A binder for this copper-binding protein faces a site made of short strands, loops and a little helix, where methionine and aromatic side chains lie among polar groups. The chemical problem is to cover the greasy surface without taking water away from polar atoms that receive no new partner.

Target sequence: MKRLAVLSAVLMLSMSPFAPAAAQSGGMKDTDKGMDVKMDKGTKKSQATSHHATGTVKSVDPKKGTVTVDHQAVASMNWPAMSMTFKAKDKKMLEQLKPGAKVEFDFVQRGNDYVITKLN

The starting design is a helical minibinder of 94 residues: EDYDASKLTIKDLLKIAEKILKIVEKGNIENNKEFKRYVKILAKFAKEGKLDKLESAYNLFYPLEHLVEQEGDYDKANIKKIVESIIKLLKEQQ

The two are predicted to dock like this:
């Protein structure tokens, strides 16, 4: 709490892939020495958490910077196998995505969008 | 019942999801205002986060709205899969 004013800015700048904004009730166990991970309260995991998916590229929209993927189930989100549209992180990533190609990727939820952060 | 999204219960959400499933099964989802209205109610509720027990279902509400608002493939099978998953999760919460 005493460092939380600084933490509000750090939450947005956290480089840790597992640094959700939500704090657990017991997050006070002397983790002040660089471990700012709080146990979540079950509401914020999906906003900060990277999810893994595999599938086949269905289509690409270069003007919108998006790709539609027929992906396999994504258990971390309780998603069935389905088609979803993702934003590519940048143009170079989008250029690697060809209709019909198999893809394996990580994504995050950013507001109302799902953004591919890494192609594997 | 079409309550204010801030007052919807899990039971209300389940009724809405089941109505959506019926519409999808009839096959007339394009230009169906009732279908779009029900989907938007679910999505609004997910954005407002009224019920903490629905965390796992939130991840399905946004994809459903996204698919309905796109002009691409109205893939009825894809939409049905999502709606069925929502119904299953809502039943598991209550």
């Amino acid at each position: 709490m005493k460092r939380l004013a600084v933490l509000s800015a750090v939450l947005m700048l956290s480089m840790s892939p597992f640094a959700p904004a939500a704090a657990q009730s017991g997050g006070m166990k002397d983790t002040d020495k660089g471990m700012d991970v709080k146990m979540d309260k079950g509401t914020k995991k999906s906003q900060a958490t990277s999810h893994h998916a595999t599938g086949t590229v269905k289509s690409v929209d270069p003007k919108k910077g998006t790709v539609t993927v027929d992906h396999q189930a994504v258990a971390s989100m309780n998603w069935p196998a389905m088609s979803m549209t993702f934003k590519a992180k940048d143009k170079k990533m989008l250029e690697q995505l060809k209709p019909g190609a198999k893809v394996e990727f990580d994504f995050v939820q950013r507001g109302n969008d799902y953004v591919i952060t890494k192609l594997n | 019942e079409d309550y204010d999204a801030s007052k919807l219960t899990i039971k209300d959400l389940l009724k809405i999801a089941e109505k959506i499933l019926k519409i999808v099964e009839k096959g007339n989802i394009e230009n169906n205002k009732e279908f779009k209205r029900y989907v938007k109610i679910l999505a609004k509720f997910a954005k407002e986060g009224k019920l903490d027990k629905l965390e796992s279902a939130y991840n399905l509400f946004y994809p459903l709205e996204h698919l309905v608002e796109q002009e691409g493939d109205y893939d009825k099978a894809n939409i049905k899969k999502i709606v069925e998953s929502i119904i299953k999760l809502l039943k598991e919460q209550q």

None of these binders has been made or assayed, so all structures and binding effects are predictions. Each step applies one or more substitutions to the reference, the best design so far.

## Step 1: Y62F

Binder Y62, in helix 3, rests against target Q109, and Y62F removes its hydroxyl. The substitution is predicted to be harmless. The phenylalanine keeps Q109 and also reaches target Y114, which suggests that the hydroxyl contributes little. With no clear gain, the reference keeps tyrosine.

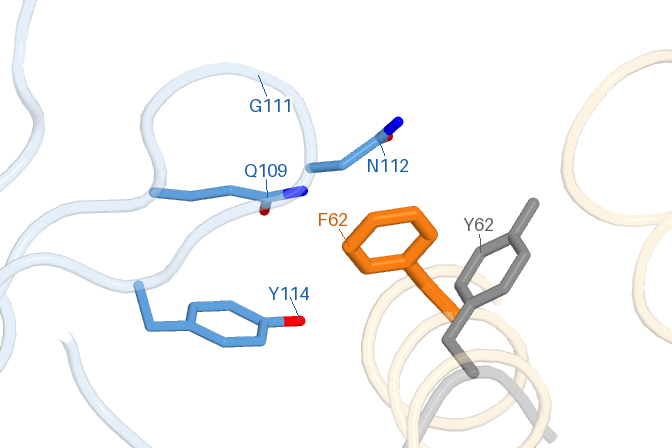
Y62F near target Q109 and Y114, with the old side chain gray, the new one orange and target residues blue. These views use one predicted model apiece and draw its polar contacts as dashes; the discussion ignores those that don't recur across predictions.

## Step 2: N31Y and E69F

Binder N31, in a loop, and E69, in helix 3, have no lasting contact with the target. Making both aromatic is predicted to be helpful, and the pair enters the reference. Neither ring settles on the target, but binder H66 now meets target M84 and binder E71 meets target T85. The benefit may be indirect, and it cannot be assigned to either substitution.

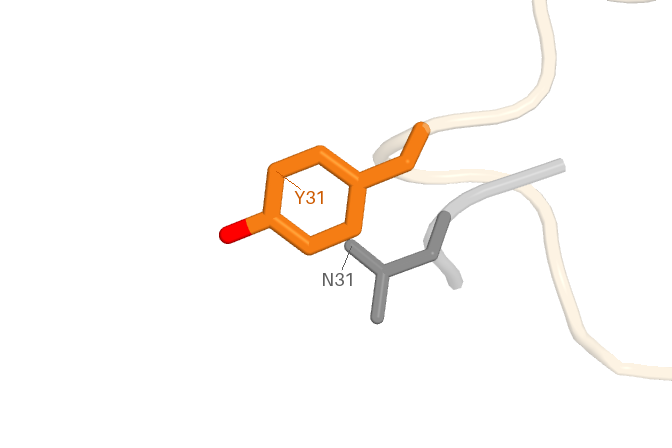
N31Y, with no target residue near enough to draw.

## Step 3: S56G

Binder S56, in helix 3, lies against target N78. Removing its side chain is predicted to be harmful, so serine stays. Glycine only grazes target M77 and N78, and binder E71 loses its contact with target T85. The likely costs are a lost contact surface and a less stable helix, since glycine makes the backbone more flexible.

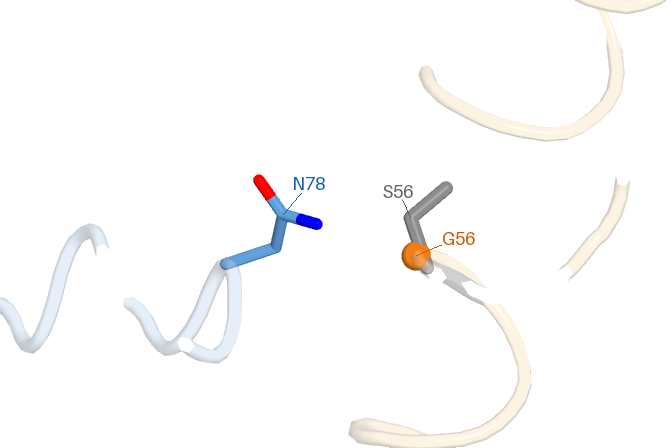
S56G beside target N78, with the old binder overlaid on the new pose.

## Step 4: L67I

Binder L67, in helix 3, covers target M84. L67I keeps the size and hydrophobicity but moves the branch closer to the backbone. This is predicted to be helpful and is carried forward. Isoleucine still covers M84 while the binder adjusts its position. A better fit against the flexible methionine is plausible, though the contacts alone do not explain the gain.

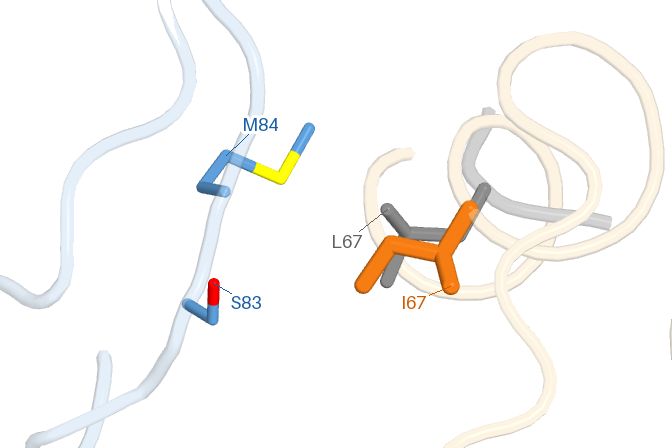
L67I next to target S83 and M84.

## Step 5: E71K and N78L

Binder E71, in helix 3, now hydrogen-bonds to both the side chain and the backbone of target T85. Binder N78, in helix 4, bonds to the backbone of target S83. E71K reverses a charge, and N78L replaces an amide with hydrocarbon.

Together they are predicted to be very harmful and are discarded. No reliable binding arrangement emerges, so new contacts cannot be read. Losing two polar attachments to one strand is a likely cause, but their shares are unknown.

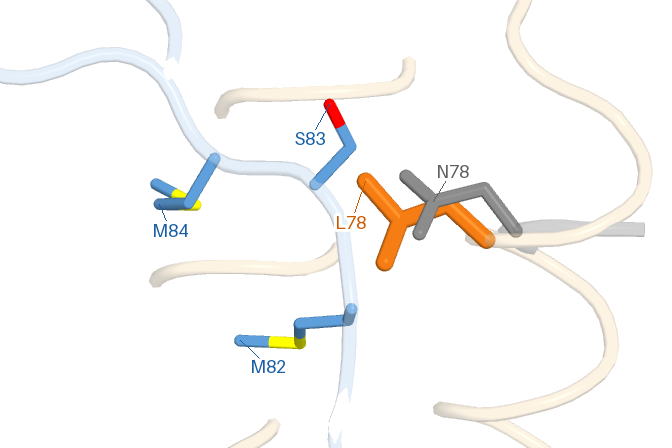
N78L near target M82, S83 and M84, with the variant overlaid on the earlier design's pose.

## Step 6: N59Y, E71R and I82L

Binder N59, in helix 3, touches target M77 and bonds through its own backbone to target W79. Binder E71 holds target T85, and binder I82, in helix 4, touches target M82. The prediction for replacing all three is harmful, and the reference stands.

Y59 adds target H51, R71 bonds to target S83 and T85, and L82 keeps target M82. However, the binder moves and its P63 loses target M84. New contacts evidently need not mean a better fit, although no single substitution can be blamed.

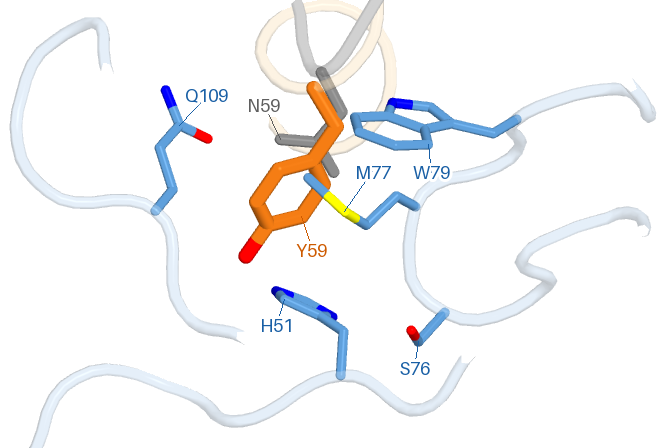
N59Y among target H51, M77, W79 and Q109.

## Step 7: E71R and S85N

Arginine again replaces binder E71, the partner of target T85, this time alongside S85N in helix 4, where serine touches target P80. This pair is predicted to be harmful and is dropped. N85 keeps P80 and R71 still bonds to T85, but the bond to the T85 backbone disappears, as does one between binder S56 and target N78. Arginine's side chain donates hydrogen bonds and cannot mimic a carboxylate acceptor, which may account for part of the loss.

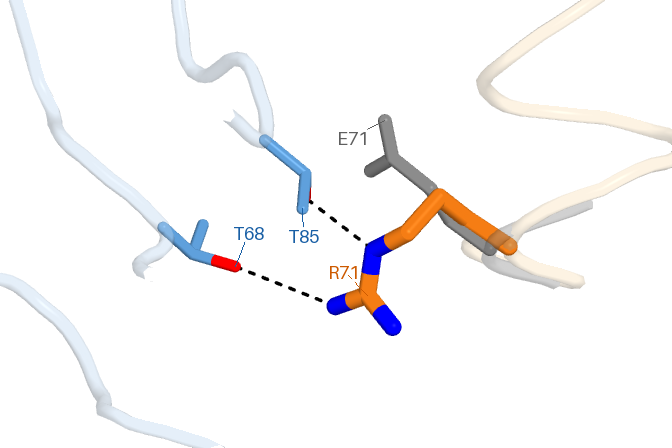
E71R near target T68 and T85, with the old binder overlaid on the new pose.

## Step 8: I82V

Binder I82 leans on target M82, and I82V shortens it by one carbon. The smaller residue is predicted to be helpful and joins the reference. Valine only brushes target P80 and M82, and the binder reseats. Since direct contact weakens, the gain may come from giving the surrounding interface room to settle.

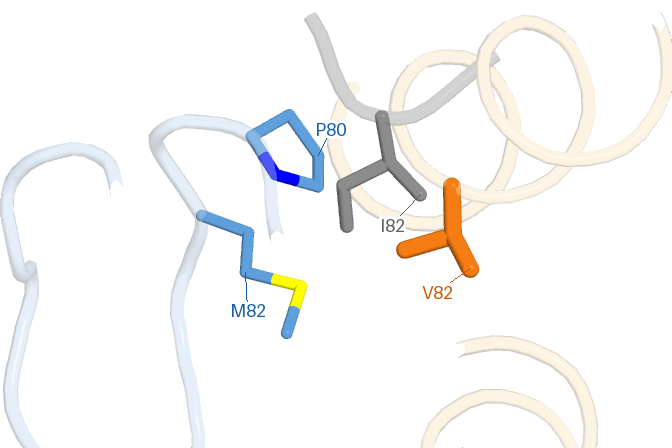
I82V facing target P80 and M82.

## Step 9: K36Y

Binder K36, in helix 2, has no regular partner on the target. Tyrosine here is predicted to be harmful, and lysine is retained. The ring reaches target V6, in the hydrophobic N-terminal stretch outside the main site, and the binder shifts. That contact brings no net benefit, but it does not clearly explain the loss.

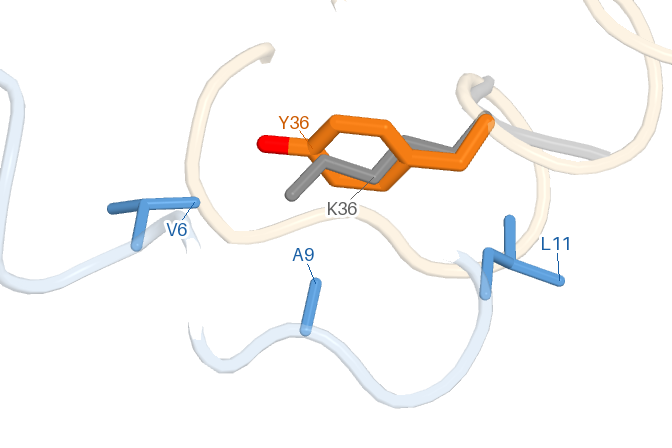
K36Y near target V6, A9 and L11, with the old binder overlaid on the new pose.

## Step 10: K44H and E71Q

Binder K44, in helix 2, makes no consistent target contact, while binder E71 has its two bonds to target T85. K44H with E71Q is predicted to be harmful, so neither is kept. H44 skims target P17. Q71 touches target M84 and T85 and keeps the backbone bond, but loses the bond to the threonine side chain. An amide may be an incomplete substitute for the carboxylate, though K44H could also contribute.

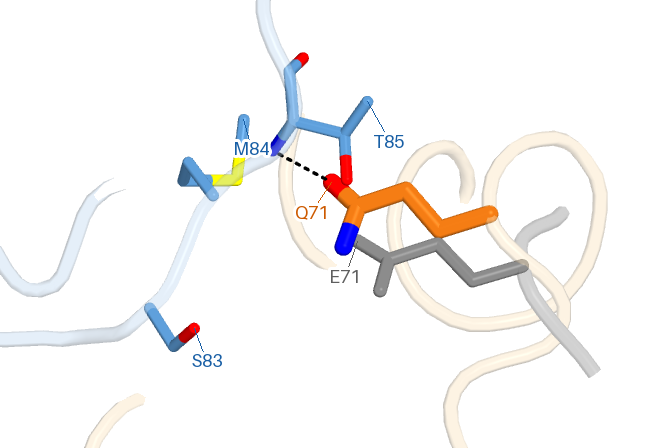
E71Q beside target S83, M84 and T85.

## Step 11: E71Y

E71Y alone replaces the binder glutamate that bonds to target T85. The predicted effect is harmful, and glutamate stays. Tyrosine lies against T85 but makes neither hydrogen bond, and a new salt bridge between binder D75 and target K58 does not compensate. This single substitution is the clearest evidence that the paired bonds matter, since every replacement with a readable pose loses at least one.

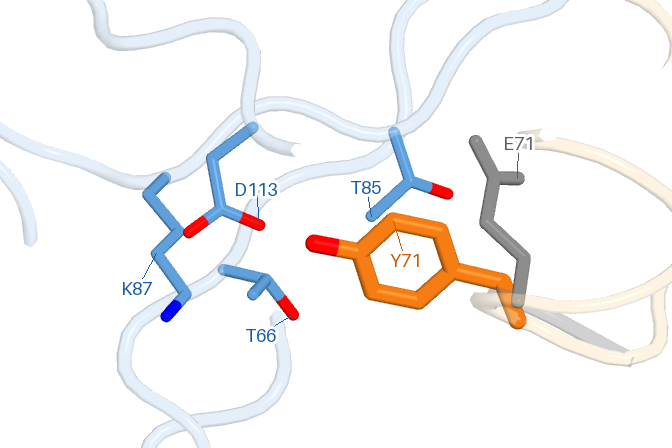
E71Y near target T66, T85, K87 and D113, with the old binder overlaid on the new pose.

## Step 12: N28G, P63A and D73N

Binder N28 and D73 sit in loops without persistent target contacts. Binder P63, within helix 3, touches target W79, M82 and M84. The three substitutions are predicted to be very helpful and become part of the reference.

G28 and N73 still lack target partners. In the adjusted pose, A63 keeps W79, gives up both methionines and bonds through its backbone to target Y114. Proline lacks a backbone NH and distorts helices, so alanine may let helix 3 sit more favorably. This is an inference, as the loop changes could share the credit.

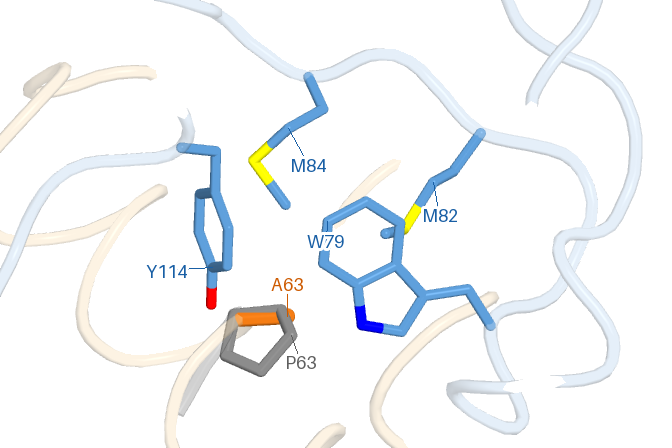
P63A among target W79, M82, M84 and Y114, with the old binder overlaid on the new pose.

## Step 13: N59M and N78S

Binder N59 touches target M77 and bonds to target W79, while binder N78 bonds to the backbone of target S83. Exchanging both asparagines is predicted to be harmful, and both are retained. M59 keeps M77 but loses the W79 bond. S78 preserves the S83 bond and touches target M82. Helix 4 also trades contacts, with binder K81 gaining target P80 and A81 as binder S85 loses P80. The missing W79 bond is one possible cause.

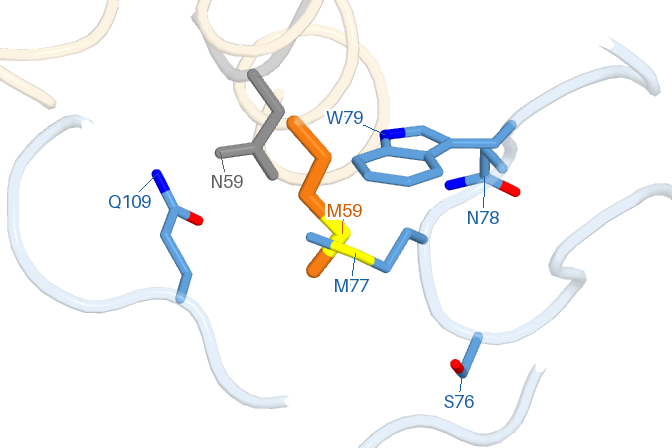
N59M near target M77, N78, W79 and Q109.

## Step 14: D2Q and Y62E

Binder D2, in the N-terminal loop, has no stable target contact, and binder Y62 now only brushes target Q109 and Y114. D2Q with Y62E is predicted to be harmless, leaving the reference as it is. Q2 remains unengaged, while E62 hydrogen-bonds to Q109. Position 62 appears tolerant, perhaps because a bond at an exposed edge merely replaces one with water.

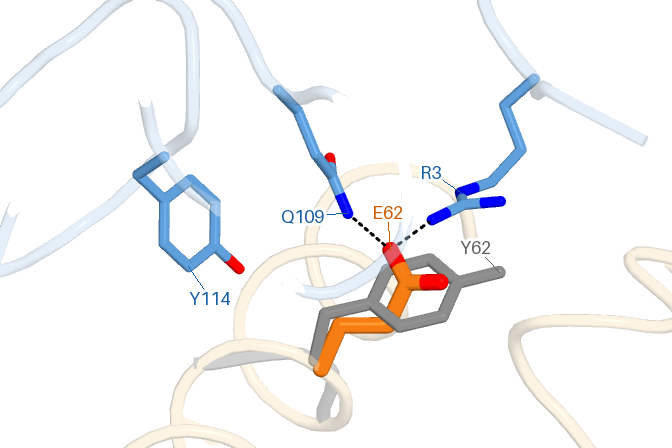
Y62E near target R3, Q109 and Y114, with the old binder overlaid on the new pose.

## Step 15: E65Y

Binder E65, in helix 3, has no fixed target partner. A tyrosine here is predicted to be neutral and is not adopted. It touches target V37 and M39 and bonds to the V37 backbone, while binder Q70 gains a bond to target D113. If the segment around V37 is flexible, the cost of holding it still may cancel these gains.

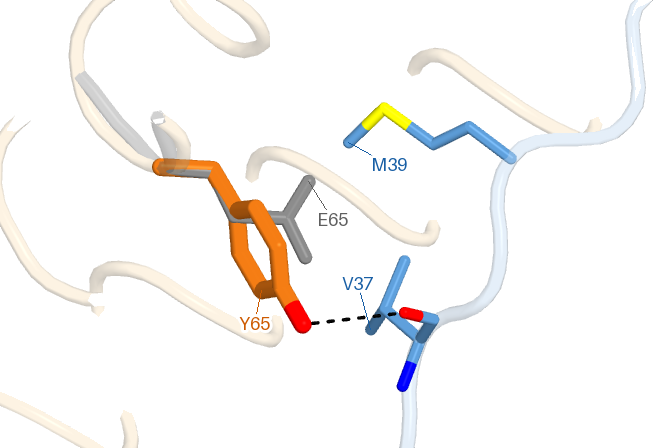
E65Y against target V37 and M39.

## Step 16: Y3L, L60M and V82A

Binder Y3, in a loop, has no enduring target contact. Binder L60, in helix 3, covers target N78 and W79, and binder V82 grazes target P80 and M82. In prediction the set is harmless but offers no advance, so the reference is unchanged.

L3 stays unengaged, M60 extends its reach to P80 and M82, A82 just meets M82, and binder A63 gains target M84. The longer methionine may offset the smaller alanine across the same hydrophobic patch.

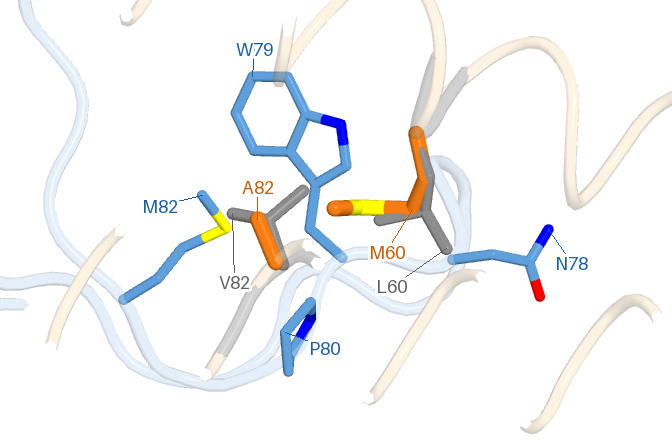
L60M and V82A around target N78, W79, P80 and M82, with the old binder overlaid on the new pose.

## Step 17: K36Y

K36Y returns on the current reference, where binder K36 still lacks a target partner. This time it is predicted to be harmless, though without a gain it is not kept. The tyrosine finds no lasting contact, and binder Q70 slips away from target N112. Comparison with step 9 suggests that a substitution's effect depends on the rest of the design.

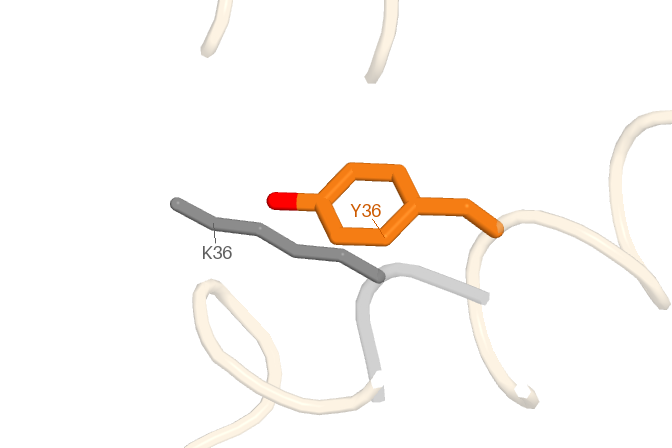
K36Y, with no target residue within drawing range.

## What the target asks of a binder

The best design comes from step 12 and is predicted to bind far better than the start, with a confidently modelled interface. It carries N28G, N31Y, P63A, L67I, E69F, D73N and I82V.

Final sequence: EDYDASKLTIKDLLKIAEKILKIVEKGGIEYNKEFKRYVKILAKFAKEGKLDKLESAYNLFYALEHIVFQEGNYDKANIKKVVESIIKLLKEQQ

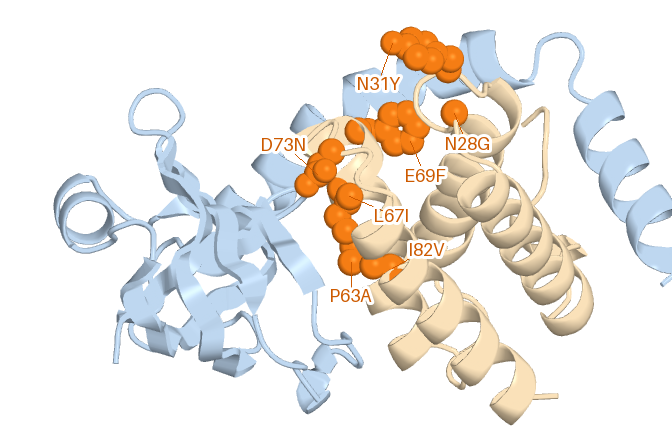
The final complex, with the target pale blue, the binder pale orange and side chains that differ from the start as orange spheres.

The predictions favor an interface carried by binder helices 3 and 4, with hydrophobic contacts flanked by hydrogen bonds. Binder L60 and A63 cover target W79, while binder H66 and I67 cover target M84. Isoleucine is preferred to leucine at binder position 67, and valine to isoleucine at 82. Alanine at 63 is favored over proline, though only tested with two loop changes.

Among polar residues, binder E71 has the strongest support, as a carboxylate holding both the side chain and backbone of target T85. The predictions also favor keeping binder N78 against the target S83 backbone and binder N59 beside target M77 and W79, although neither is varied alone. Binder S56 and L89 meet target N78, and binder S85 meets target P80.

The changes to avoid are glycine at binder position 56, tyrosine at 71 and, less certainly, a basic residue or amide at 71. Added peripheral contacts from binder positions 36, 62 and 65 bring no predicted gain.